Designing a helical minibinder for louse UTP23

How does a small protein hold on to a surface rich in lysine and arginine? These side chains are flexible and well hydrated, so pairing them with opposite charges carries a cost in displaced water, while the nonpolar patches between them call for a close match in shape. This is the problem posed by a site on the rRNA-processing protein UTP23 homolog from lice (Phthiraptera).

The target sequence, which may be one domain of the protein: MKINRYRKVNRILKFYSNHFGFRKPYQILLDGTVCVAALKNKINIQEQLTKYLGGDVKLLTTQCIIKEVENLGSKTTGALIVLKNFGHHQCGHDDSPVSAPECITHMIQNSNNSRYIIATQDRKLQQEIRKISGVPLFYFHLKMPTLEAPSTVTQNAVRNKAYNDCRLEKIDKNVFKNNNNNSNQENVEGKPQRKKRKIKGPNPLSCKKKKKKQNGNDKK

The starting binder, with 91 residues: QSRREIERADREFDRKSEKMEKQFEKWYEEFEERLEEYEKENEDDGDDDEDNEEYQQLEKEYEQKEKQYDEYLEKLFSFLRKMDRLKKRAQ

This is the structural model for those sequences.
């Protein structure tokens, strides 16, 4: 049995689905480091990722990643065989291959529009990925799969978008109410204006379900 | 000369790599037994794992070992890339 990591995974995937449009099948872009780690620990990558993420996955690589692993020689032959069986996405570096971290960063650019989940054991690459909003990061803790919680950069991007969306709704209401001022019906509406709070929590996507409050009728 | 230095470095790497892999495997086998024992003792309390001191200790130990393994993998790929560069220059 595992430490309770599957419950966290569903929460993390829901976060990325809601805010960045991630959907099944999940596109997992793997480098050589994660494949070597999986093989050394006798992990079937397809089976583990499908089970762990609770749905279909597409295991993907690029020519740059394959070339890097191929150039590393016989010690990585197992990872090369595994990578060659993955789906192949075009990276645009065919004439002048670059390192796997460089290629992966270029594939993501600034916004990860292709919605890759990056699977890597490379700590330097992980640090760079954390600086980009909306990029889920996956790695193995020896034999245990881990989907990392959203980075501070990713959480802040979501908070800023939520803040800006609330501002735009407020501007639209003000324009609508100004048009109604000429009708003299303004302001009799007793709707409580929901004051949208600035995002001050660690996670603006946690719609806190307030615990049921006691109805405040007086005891007799 | 250059070929001999590459072969020596390769043998030293293999020796270190084999030792590291054996240490990680042994540690994991012992950790897995501890994890199974924890899970049996806490089957009904899984929702509160993050507040459990034993769970926190197990997670901390695993995270520390994961860092060591990641450092090993970084050294592995750094070494392999270095050997690739040296082999290309010797051609």
């Amino acid at each position: 049995m595992k430490i309770n990591r599957y419950r966290k995974v569903n929460r993390i995937l829901k976060f990325y689905s809601n805010h960045f449009g991630f959907r099944k099948p999940y596109q997992i872009l793997l480098d050589g480091t994660v494949c070597v780690a999986a093989l050394k620990n006798k992990i079937n990558i397809q089976e583990q990722l499908t089970k762990y993420l609770g749905g279909d996955v597409k295991l993907l690589t690029t020519q740059c990643i394959i070339k890097e692993v191929e150039n590393l020689g016989s010690k990585t032959t197992g990872a090369l065989i595994v990578l060659k069986n993955f789906g192949h996405h075009q990276c645009g570096h065919d004439d002048s291959p670059v390192s796997a971290p460089e290629c992966i960063t270029h594939m993501i650019q600034n916004s990860n529009n292709s919605r890759y989940i990056i699977a890597t054991q490379d700590r330097k690459l992980q640090q760079e990925i954390r600086k980009i909003s909306g990029v889920p990061l996956f790695y193995f803790h020896l034999k245990m799969p881990t989907l990392e919680a959203p980075s501070t950069v990713t959480q802040n991007a979501v908070r800023n978008k939520a803040y800006n969306d609330c501002r735009l709704e407020k501007i639209d209401k003000n324009v609508f109410k100004n048009n109604n001022n000429n009708s003299n019906q303004e302001n009799v509406e007793g709707k409580p204006q929901r004051k949208k709070r600035k995002i001050k929590g660690p996670n603006p996507l946690s719609c806190k379900k307030k615990k049921k409050k006691q109805n405040g009728n007086d005891k007799k | 000369q250059s070929r001999r230095e590459i072969e020596r470095a390769d043998r030293e790497f293999d020796r270190k790599s084999e030792k590291m892999e054996k240490q990680f495997e042994k540690w994991y086998e012992e950790f897995e037994e501890r994890l199974e024992e924890y899970e049996k003792e806490n089957e009904d309390d899984g929702d509160d794992d993050e507040d459990n001191e034993e769970y926190q200790q197990l997670e901390k130990e695993y995270e520390q070992k994961e860092k060591q393994y990641d450092e090993y993998l970084e050294k592995l790929f750094s070494f392999l890339r270095k050997m690739d560069r040296l082999k290309k220059r010797a051609q």

The binder has two helices joined by a loop. Each variant makes substitutions in the current lead, the best design up to that point. Target residues are marked as such, and all others belong to the binder. Every structure and effect described here is computed, and none has been checked by experiment.

1. What do Y28F and E39Q, both in the first helix, do to the starting design? Result: The predicted effect is negative. Tyr28 rests against target Lys143, and Phe28, lacking the hydroxyl, keeps that contact and adds target Leu142 and Met144. Gln39 gives up the contact Glu39 makes with target Met1, which Tyr62 picks up, and Leu35 leaves target Lys2. Broader packing at position 28 does not translate into a better design here, and the starting design remains the current lead.

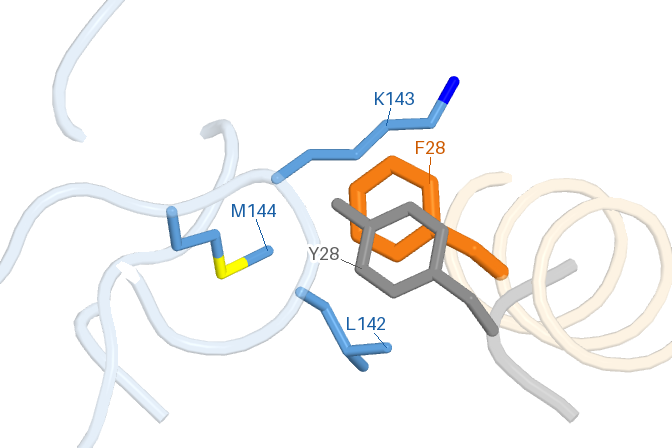
Y28F beside target Leu142, Lys143 and Met144, with the old side chain in gray, the new one in orange and target residues in blue. Each close-up shows one of several predicted models, with close polar atoms joined by dashes; some don't hold up in repeat predictions, and the text doesn't count them.

2. How does the binder respond to E39D in the first helix and Y69I in the second? Result: The predicted effect is strongly negative. In the current lead, Glu39 lies against target Met1 and Tyr69 against target Leu142. The variant cannot be placed reliably on the target, so its contacts are unknown. Aspartate shortens the reach of position 39, while the branched isoleucine may be a poor stand-in for a flat ring.

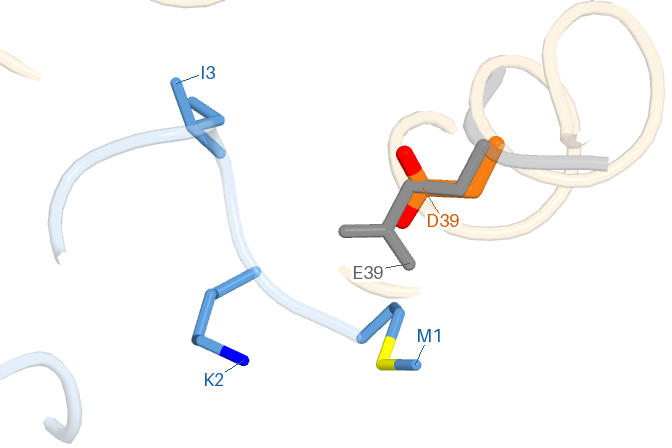
E39D near target Met1, Lys2 and Ile3, with the variant laid onto the earlier design's pose.

3. What if D70N and E74F remove two acids from the second helix? Result: The predicted effect is neutral. Asp70 only grazes target Gln121, whereas Asn70 hydrogen-bonds to target His141. Phe74 still lies along target Arg123 but cannot form the salt bridge that Glu74 does. Elsewhere, Glu50 gains a hydrogen bond to target Asn4 and Leu35 loses target Lys2. Gains and losses may cancel, and neither substitution is kept.

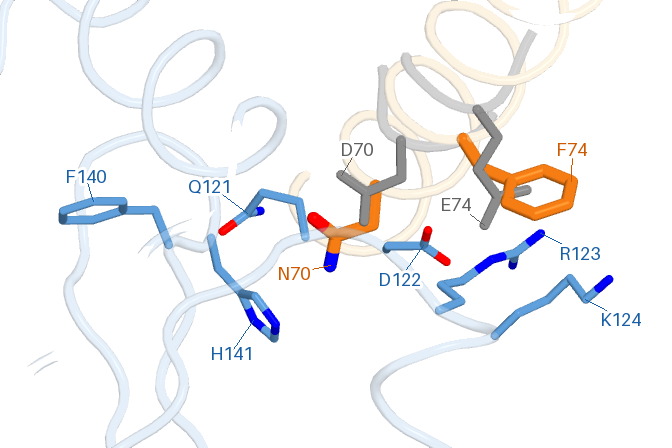
D70N and E74F with target Gln121, Arg123, Phe140 and His141.

4. What follows from D14A in the first helix together with L76M in the second? Result: A large negative effect is predicted, and no dependable model of the complex emerges. Alanine cannot maintain the salt bridge from Asp14 to target Lys75. Leu76, at the fringe of target Val36 and Lys40, becomes a more flexible methionine. Losing the charge pair is a plausible cost, but the two substitutions cannot be separated.

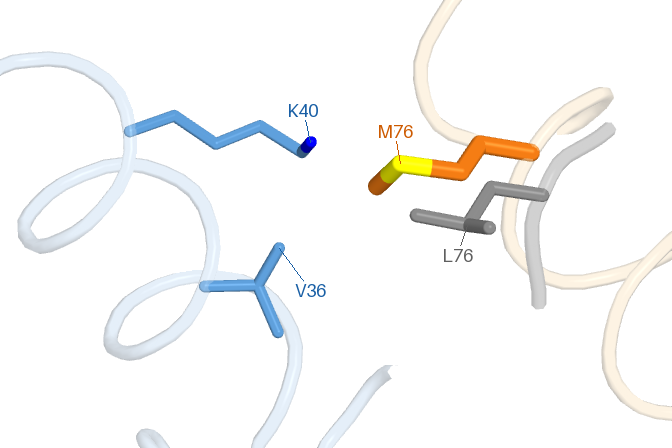
L76M beside target Val36 and Lys40.

5. How do Y62P and L73N fare in the second helix? Result: Their predicted effect is strongly negative. Tyr62 hydrogen-bonds to the backbone of target His141 and nestles among target His141, Leu142 and Met144, while Leu73 meets target Gln121. The variant's position on the target is uncertain. Proline tends to break helices, and asparagine puts a small polar group in place of a nonpolar one, so both the fold and the packing may suffer.

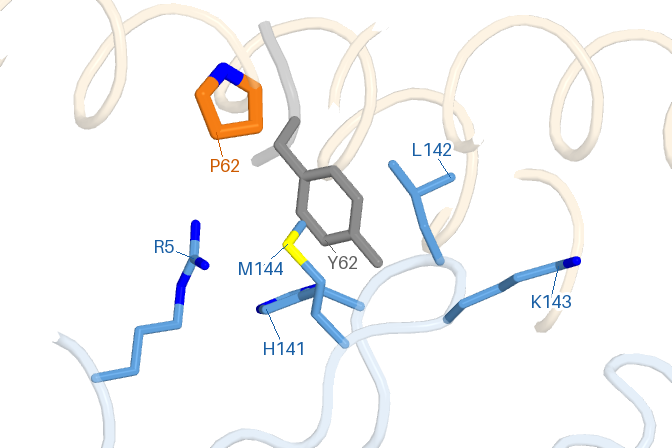
Y62P with target Arg5, His141, Leu142, Lys143 and Met144.

6. What happens with F77M and A90L, farther along the same helix? Result: The pair has a large negative predicted effect. Phe77 covers a patch formed by target Thr33, Val36 and Leu72, whereas Ala90 has no lasting contact. The variant yields no trustworthy arrangement to inspect. A flexible methionine may cover that patch less well than a rigid ring, though a contribution from Leu90 cannot be excluded.

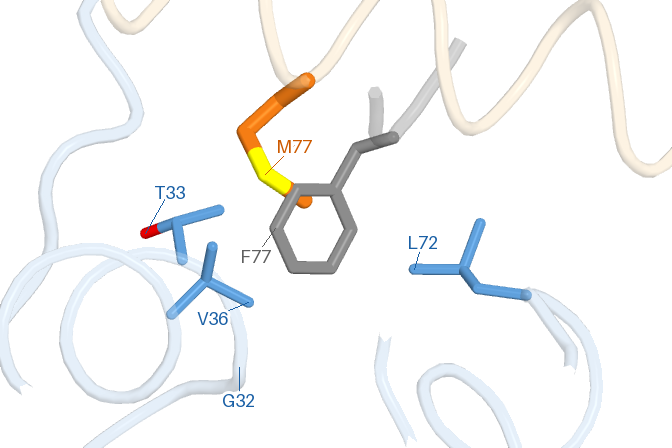
F77M at target Gly32, Thr33, Val36 and Leu72.

7. What comes of introducing rings with E39H and L73W? Result: The predicted effect is negative. Histidine replaces the acid that touches target Met1, and tryptophan replaces the leucine that touches target Gln121. The broad indole may be awkward to accommodate at position 73, but the modelled complex is too uncertain to show what either new ring does.

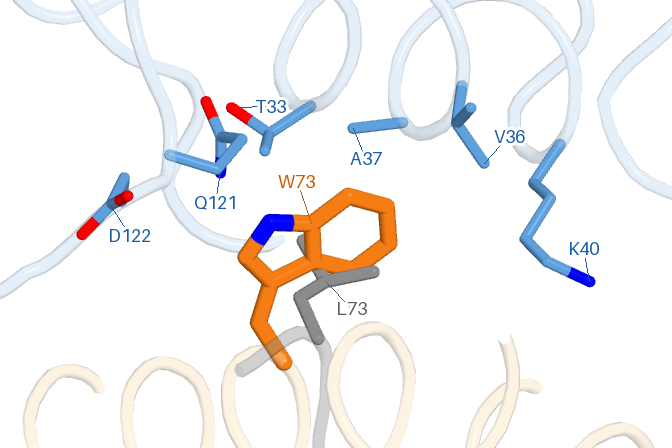
L73W among target Thr33, Val36, Ala37, Lys40 and Gln121.

8. How do E39Q and F77M behave when combined? Result: The prediction is of a strongly negative effect, with no settled placement of the binder. The substitutions alter the side chains facing target Met1 and the patch around target Val36. Both variants containing Met77 fare badly, which suggests that the phenyl ring matters, although F77M is never tested alone.

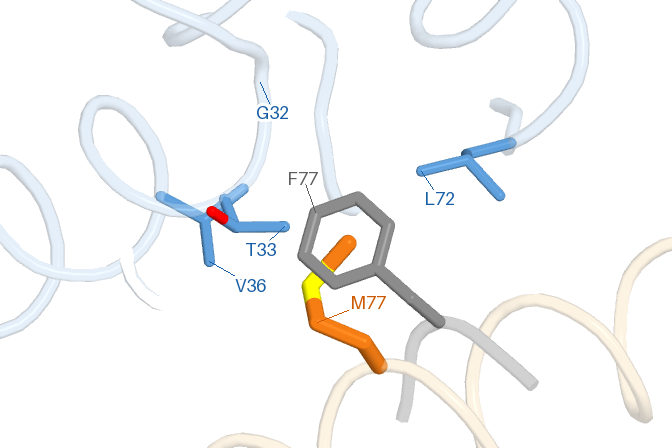
F77M facing target Gly32, Thr33, Val36 and Leu72.

9. What if the second helix loses one tyrosine and gains another, through Y62V and L73Y? Result: Essentially no change is predicted. Val62 merely brushes target Met144, giving up the hydrogen bond and broad packing of Tyr62. Tyr73 lies against target Ala37 and Lys40, where Leu73 meets target Gln121, and both Tyr69 and Asp70 gain contacts with target His141. These gains may offset the loss at position 62. The current lead stays as it is.

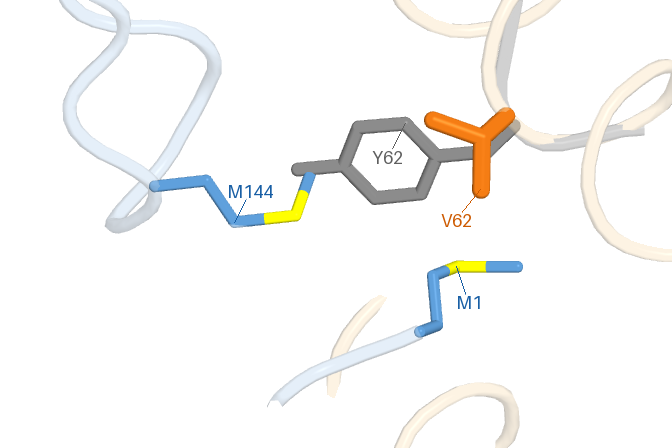
Y62V near target Met1 and Met144, with the old binder laid onto the new pose.

10. What is the effect of E21H and Y28E in the first helix? Result: It is predicted to be strongly negative. Glu21 both leans on target Lys40 and forms a salt bridge with it, which a mostly uncharged histidine is unlikely to preserve. Glu28 might in principle pair with target Lys143, but it removes the ring that rests there. With no reliable structure for the variant, either loss could be responsible.

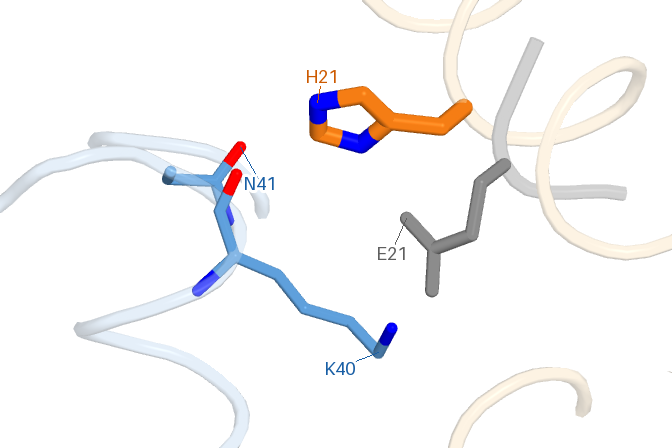
E21H beside target Lys40 and Asn41.

11. How do E39D and K88R, one in each helix and both preserving charge, affect the design? Result: The predicted effect is neutral, and neither is retained. Position 39 trades its packing against target Met1 for a glancing contact with target Lys2, and Arg88, like Lys88, only skims target Asn71. The binder shifts, so that Asp70 hydrogen-bonds to target His141, Arg81 pairs with target Asp122, and Leu35 leaves target Lys2 and Ile3. Tolerance of Asp39 here casts suspicion on Y69I in variant 2, without proving it the cause.

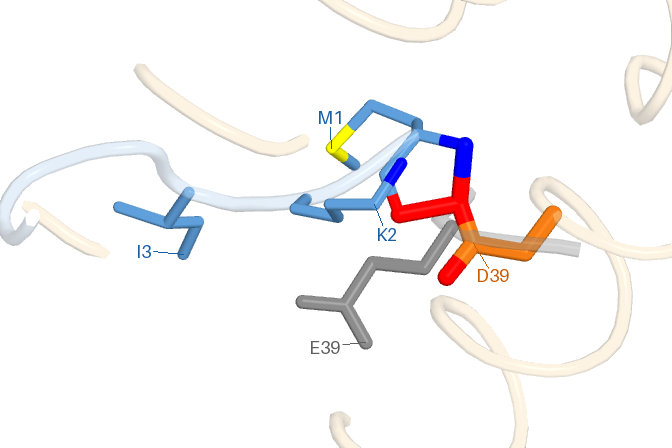
E39D with target Met1, Lys2 and Ile3.

12. What do E59I and Y72W do in the second helix? Result: They make little predicted difference and are not carried forward. Glu59 lightly touches target Ile3, Arg5 and Lys8, whereas Ile59 settles against target Ile3, a natural nonpolar pairing. Trp72 loses the faint contact of Tyr72 with target Lys40. Both positions may be too peripheral for the extra hydrophobic surface to matter.

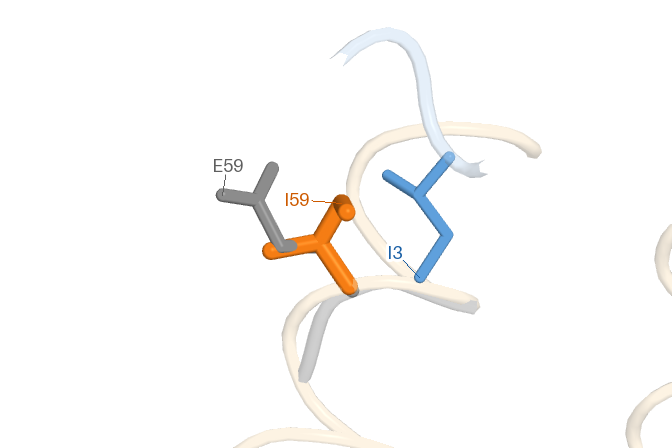
E59I next to target Ile3, with the old binder laid onto the new pose.

13. What if E63D and E66D each shorten an acid in the second helix by one carbon? Result: The predicted effect is positive, and this variant becomes the current lead. Glu66 simply rests against target His141. Asp66 keeps that packing and adds hydrogen bonds to target His141 and the backbone of target Leu142. Position 63 has no stable contact before or after, while Glu25 gains a salt bridge to target Lys143 and Leu35 loses target Lys2. The shorter acid may place its carboxylate better against this stretch of the target, though neither substitution is tested alone.

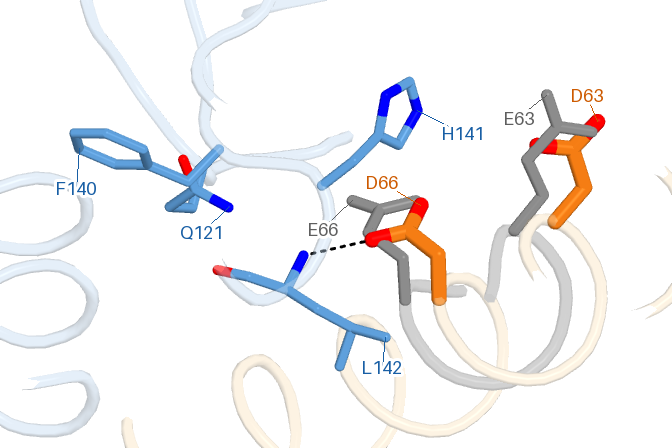
E66D and E63D with target Gln121, Phe140, His141 and Leu142.

14. How does the current lead take F24W and E39Q in its first helix? Result: The predicted effect is neutral, and both are left behind. In this lead, Phe24 scarcely reaches target Leu142, and Trp24 makes no persistent contact, nor does either residue at position 39. Glu25 switches from target Lys143 to target Lys42, Glu59 replaces Leu35 against target Met1, and Tyr62 gains a hydrogen bond to the backbone of target Met144. The rearrangement brings no evident net benefit.

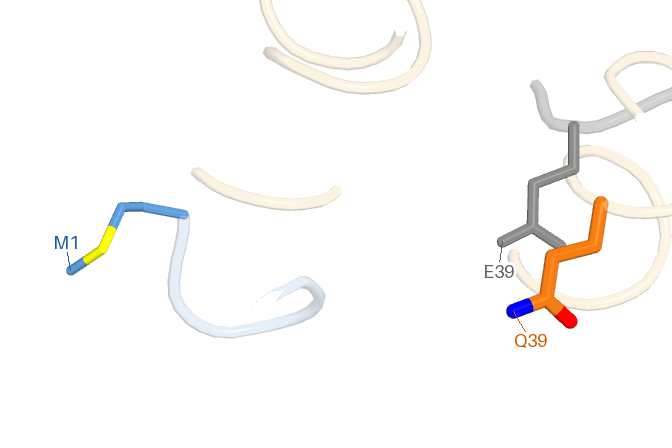
E39Q near target Met1.

15. What results from L35I in the first helix and F77P in the second? Result: The predicted effect is negative and large, leaving the binder without a credible placement. Isoleucine changes the branching of the side chain that meets target Met1. Proline removes the ring from target Thr33, Val36 and Leu72 and may also distort the helix. The outcome fits the other variants that replace Phe77, although L35I may contribute.

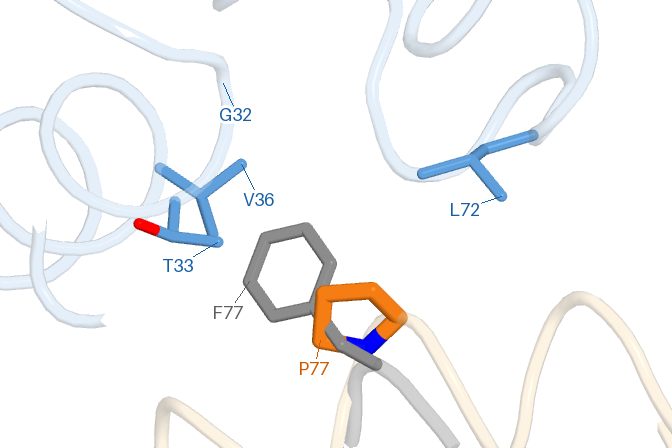
F77P at target Gly32, Thr33, Val36 and Leu72, with the variant laid onto the earlier design's pose.

16. How do D70Q and L76Y, both in the second helix, change the design? Result: A positive effect is predicted, making this variant the current lead. Asp70, which by now lies against target Arg123 in a salt bridge, gives way to a glutamine that hydrogen-bonds to target Gln121 and the backbone of target Phe140. Tyr76 rests on target Lys40, which Leu76 hardly reaches. Leu73 also gains target Lys40 and Phe13 gains target Lys75, while Arg81 loses its salt bridge to target Glu68. An amide that both donates and accepts hydrogen bonds may help, as may a ring covering lysine's hydrocarbon stem, but their shares are unknown.

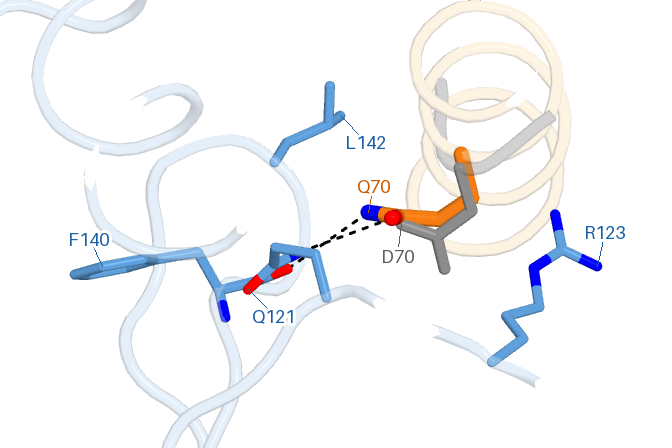
D70Q among target Gln121, Arg123, Phe140 and Leu142.

17. What about A9M and D84A, near opposite ends of the binder chain? Result: No appreciable effect is predicted, so the current lead stands. Neither Ala9 nor Met9 engages the target steadily. Asp84 sits against target Asn71, and the smaller Ala84 only just reaches it, suggesting that this contact contributes little.

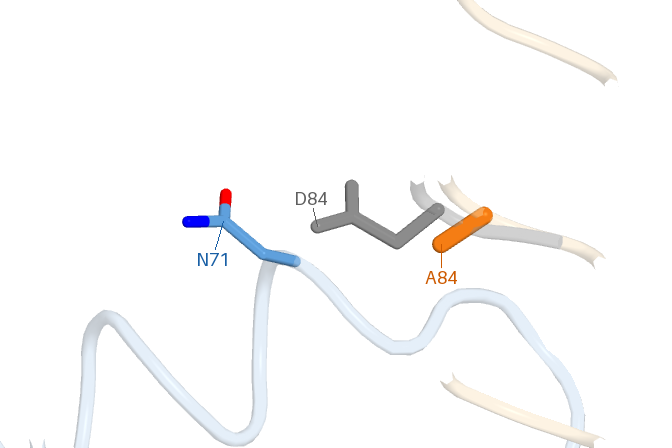
D84A beside target Asn71.

18. What happens with E50L in the loop and L80H in the second helix? Result: The predicted effect is strongly negative. Glu50 has no regular target partner in the current lead, whereas Leu80 fits against target Leu72 and Lys75. A polar histidine may suit that packing poorly, but the variant's placement is unreliable and an effect of the loop substitution remains possible.

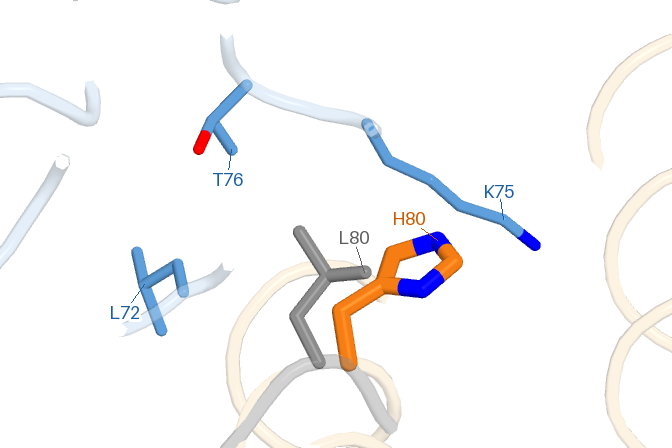
L80H with target Leu72, Lys75 and Thr76.

The best design overall is variant 16, which carries E63D, E66D, D70Q and L76Y. It is predicted to be far better than the start, and its interface is modelled with confidence.

Its sequence: QSRREIERADREFDRKSEKMEKQFEKWYEEFEERLEEYEKENEDDGDDDEDNEEYQQLEKEYDQKDKQYQEYLEKYFSFLRKMDRLKKRAQ

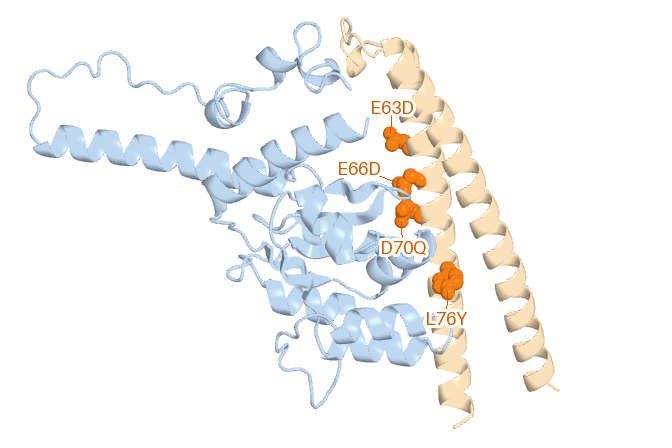
The whole final complex, with the target in pale blue, the binder in pale orange and the side chains that differ from the start as orange spheres.

What does this target want from a binder? Since substitutions always come in pairs, advice on single positions is an inference. Along the second helix, the predictions favor polar groups of suitable length facing target Phe140 to Leu142: aspartate at 66 and glutamine at 70, with Asp63 also hydrogen-bonding to target His141 in the final model. They favor nonpolar or aromatic packing alongside, with Phe77 on target Thr33, Val36 and Leu72, Leu80 on target Leu72 and Lys75, Tyr69 on target Leu142, and Leu73 and Tyr76 on target Lys40. Tyr62 packs broadly, although valine is tolerated there when accompanied by Tyr73.

On the first helix, the predictions favor keeping acids opposite lysines, notably Asp14 at target Lys75 and Glu21 at target Lys40, along with Tyr28 against target Lys143. Positions 9, 24, 59, 72, 84 and 88 accept the substitutions tried with little predicted change. The changes to avoid are those found in the poorest predicted variants: proline within the second helix, loss of the rings at 28, 69 or 77, asparagine at 73 or histidine at 80, and removal of the acids at 14 or 21.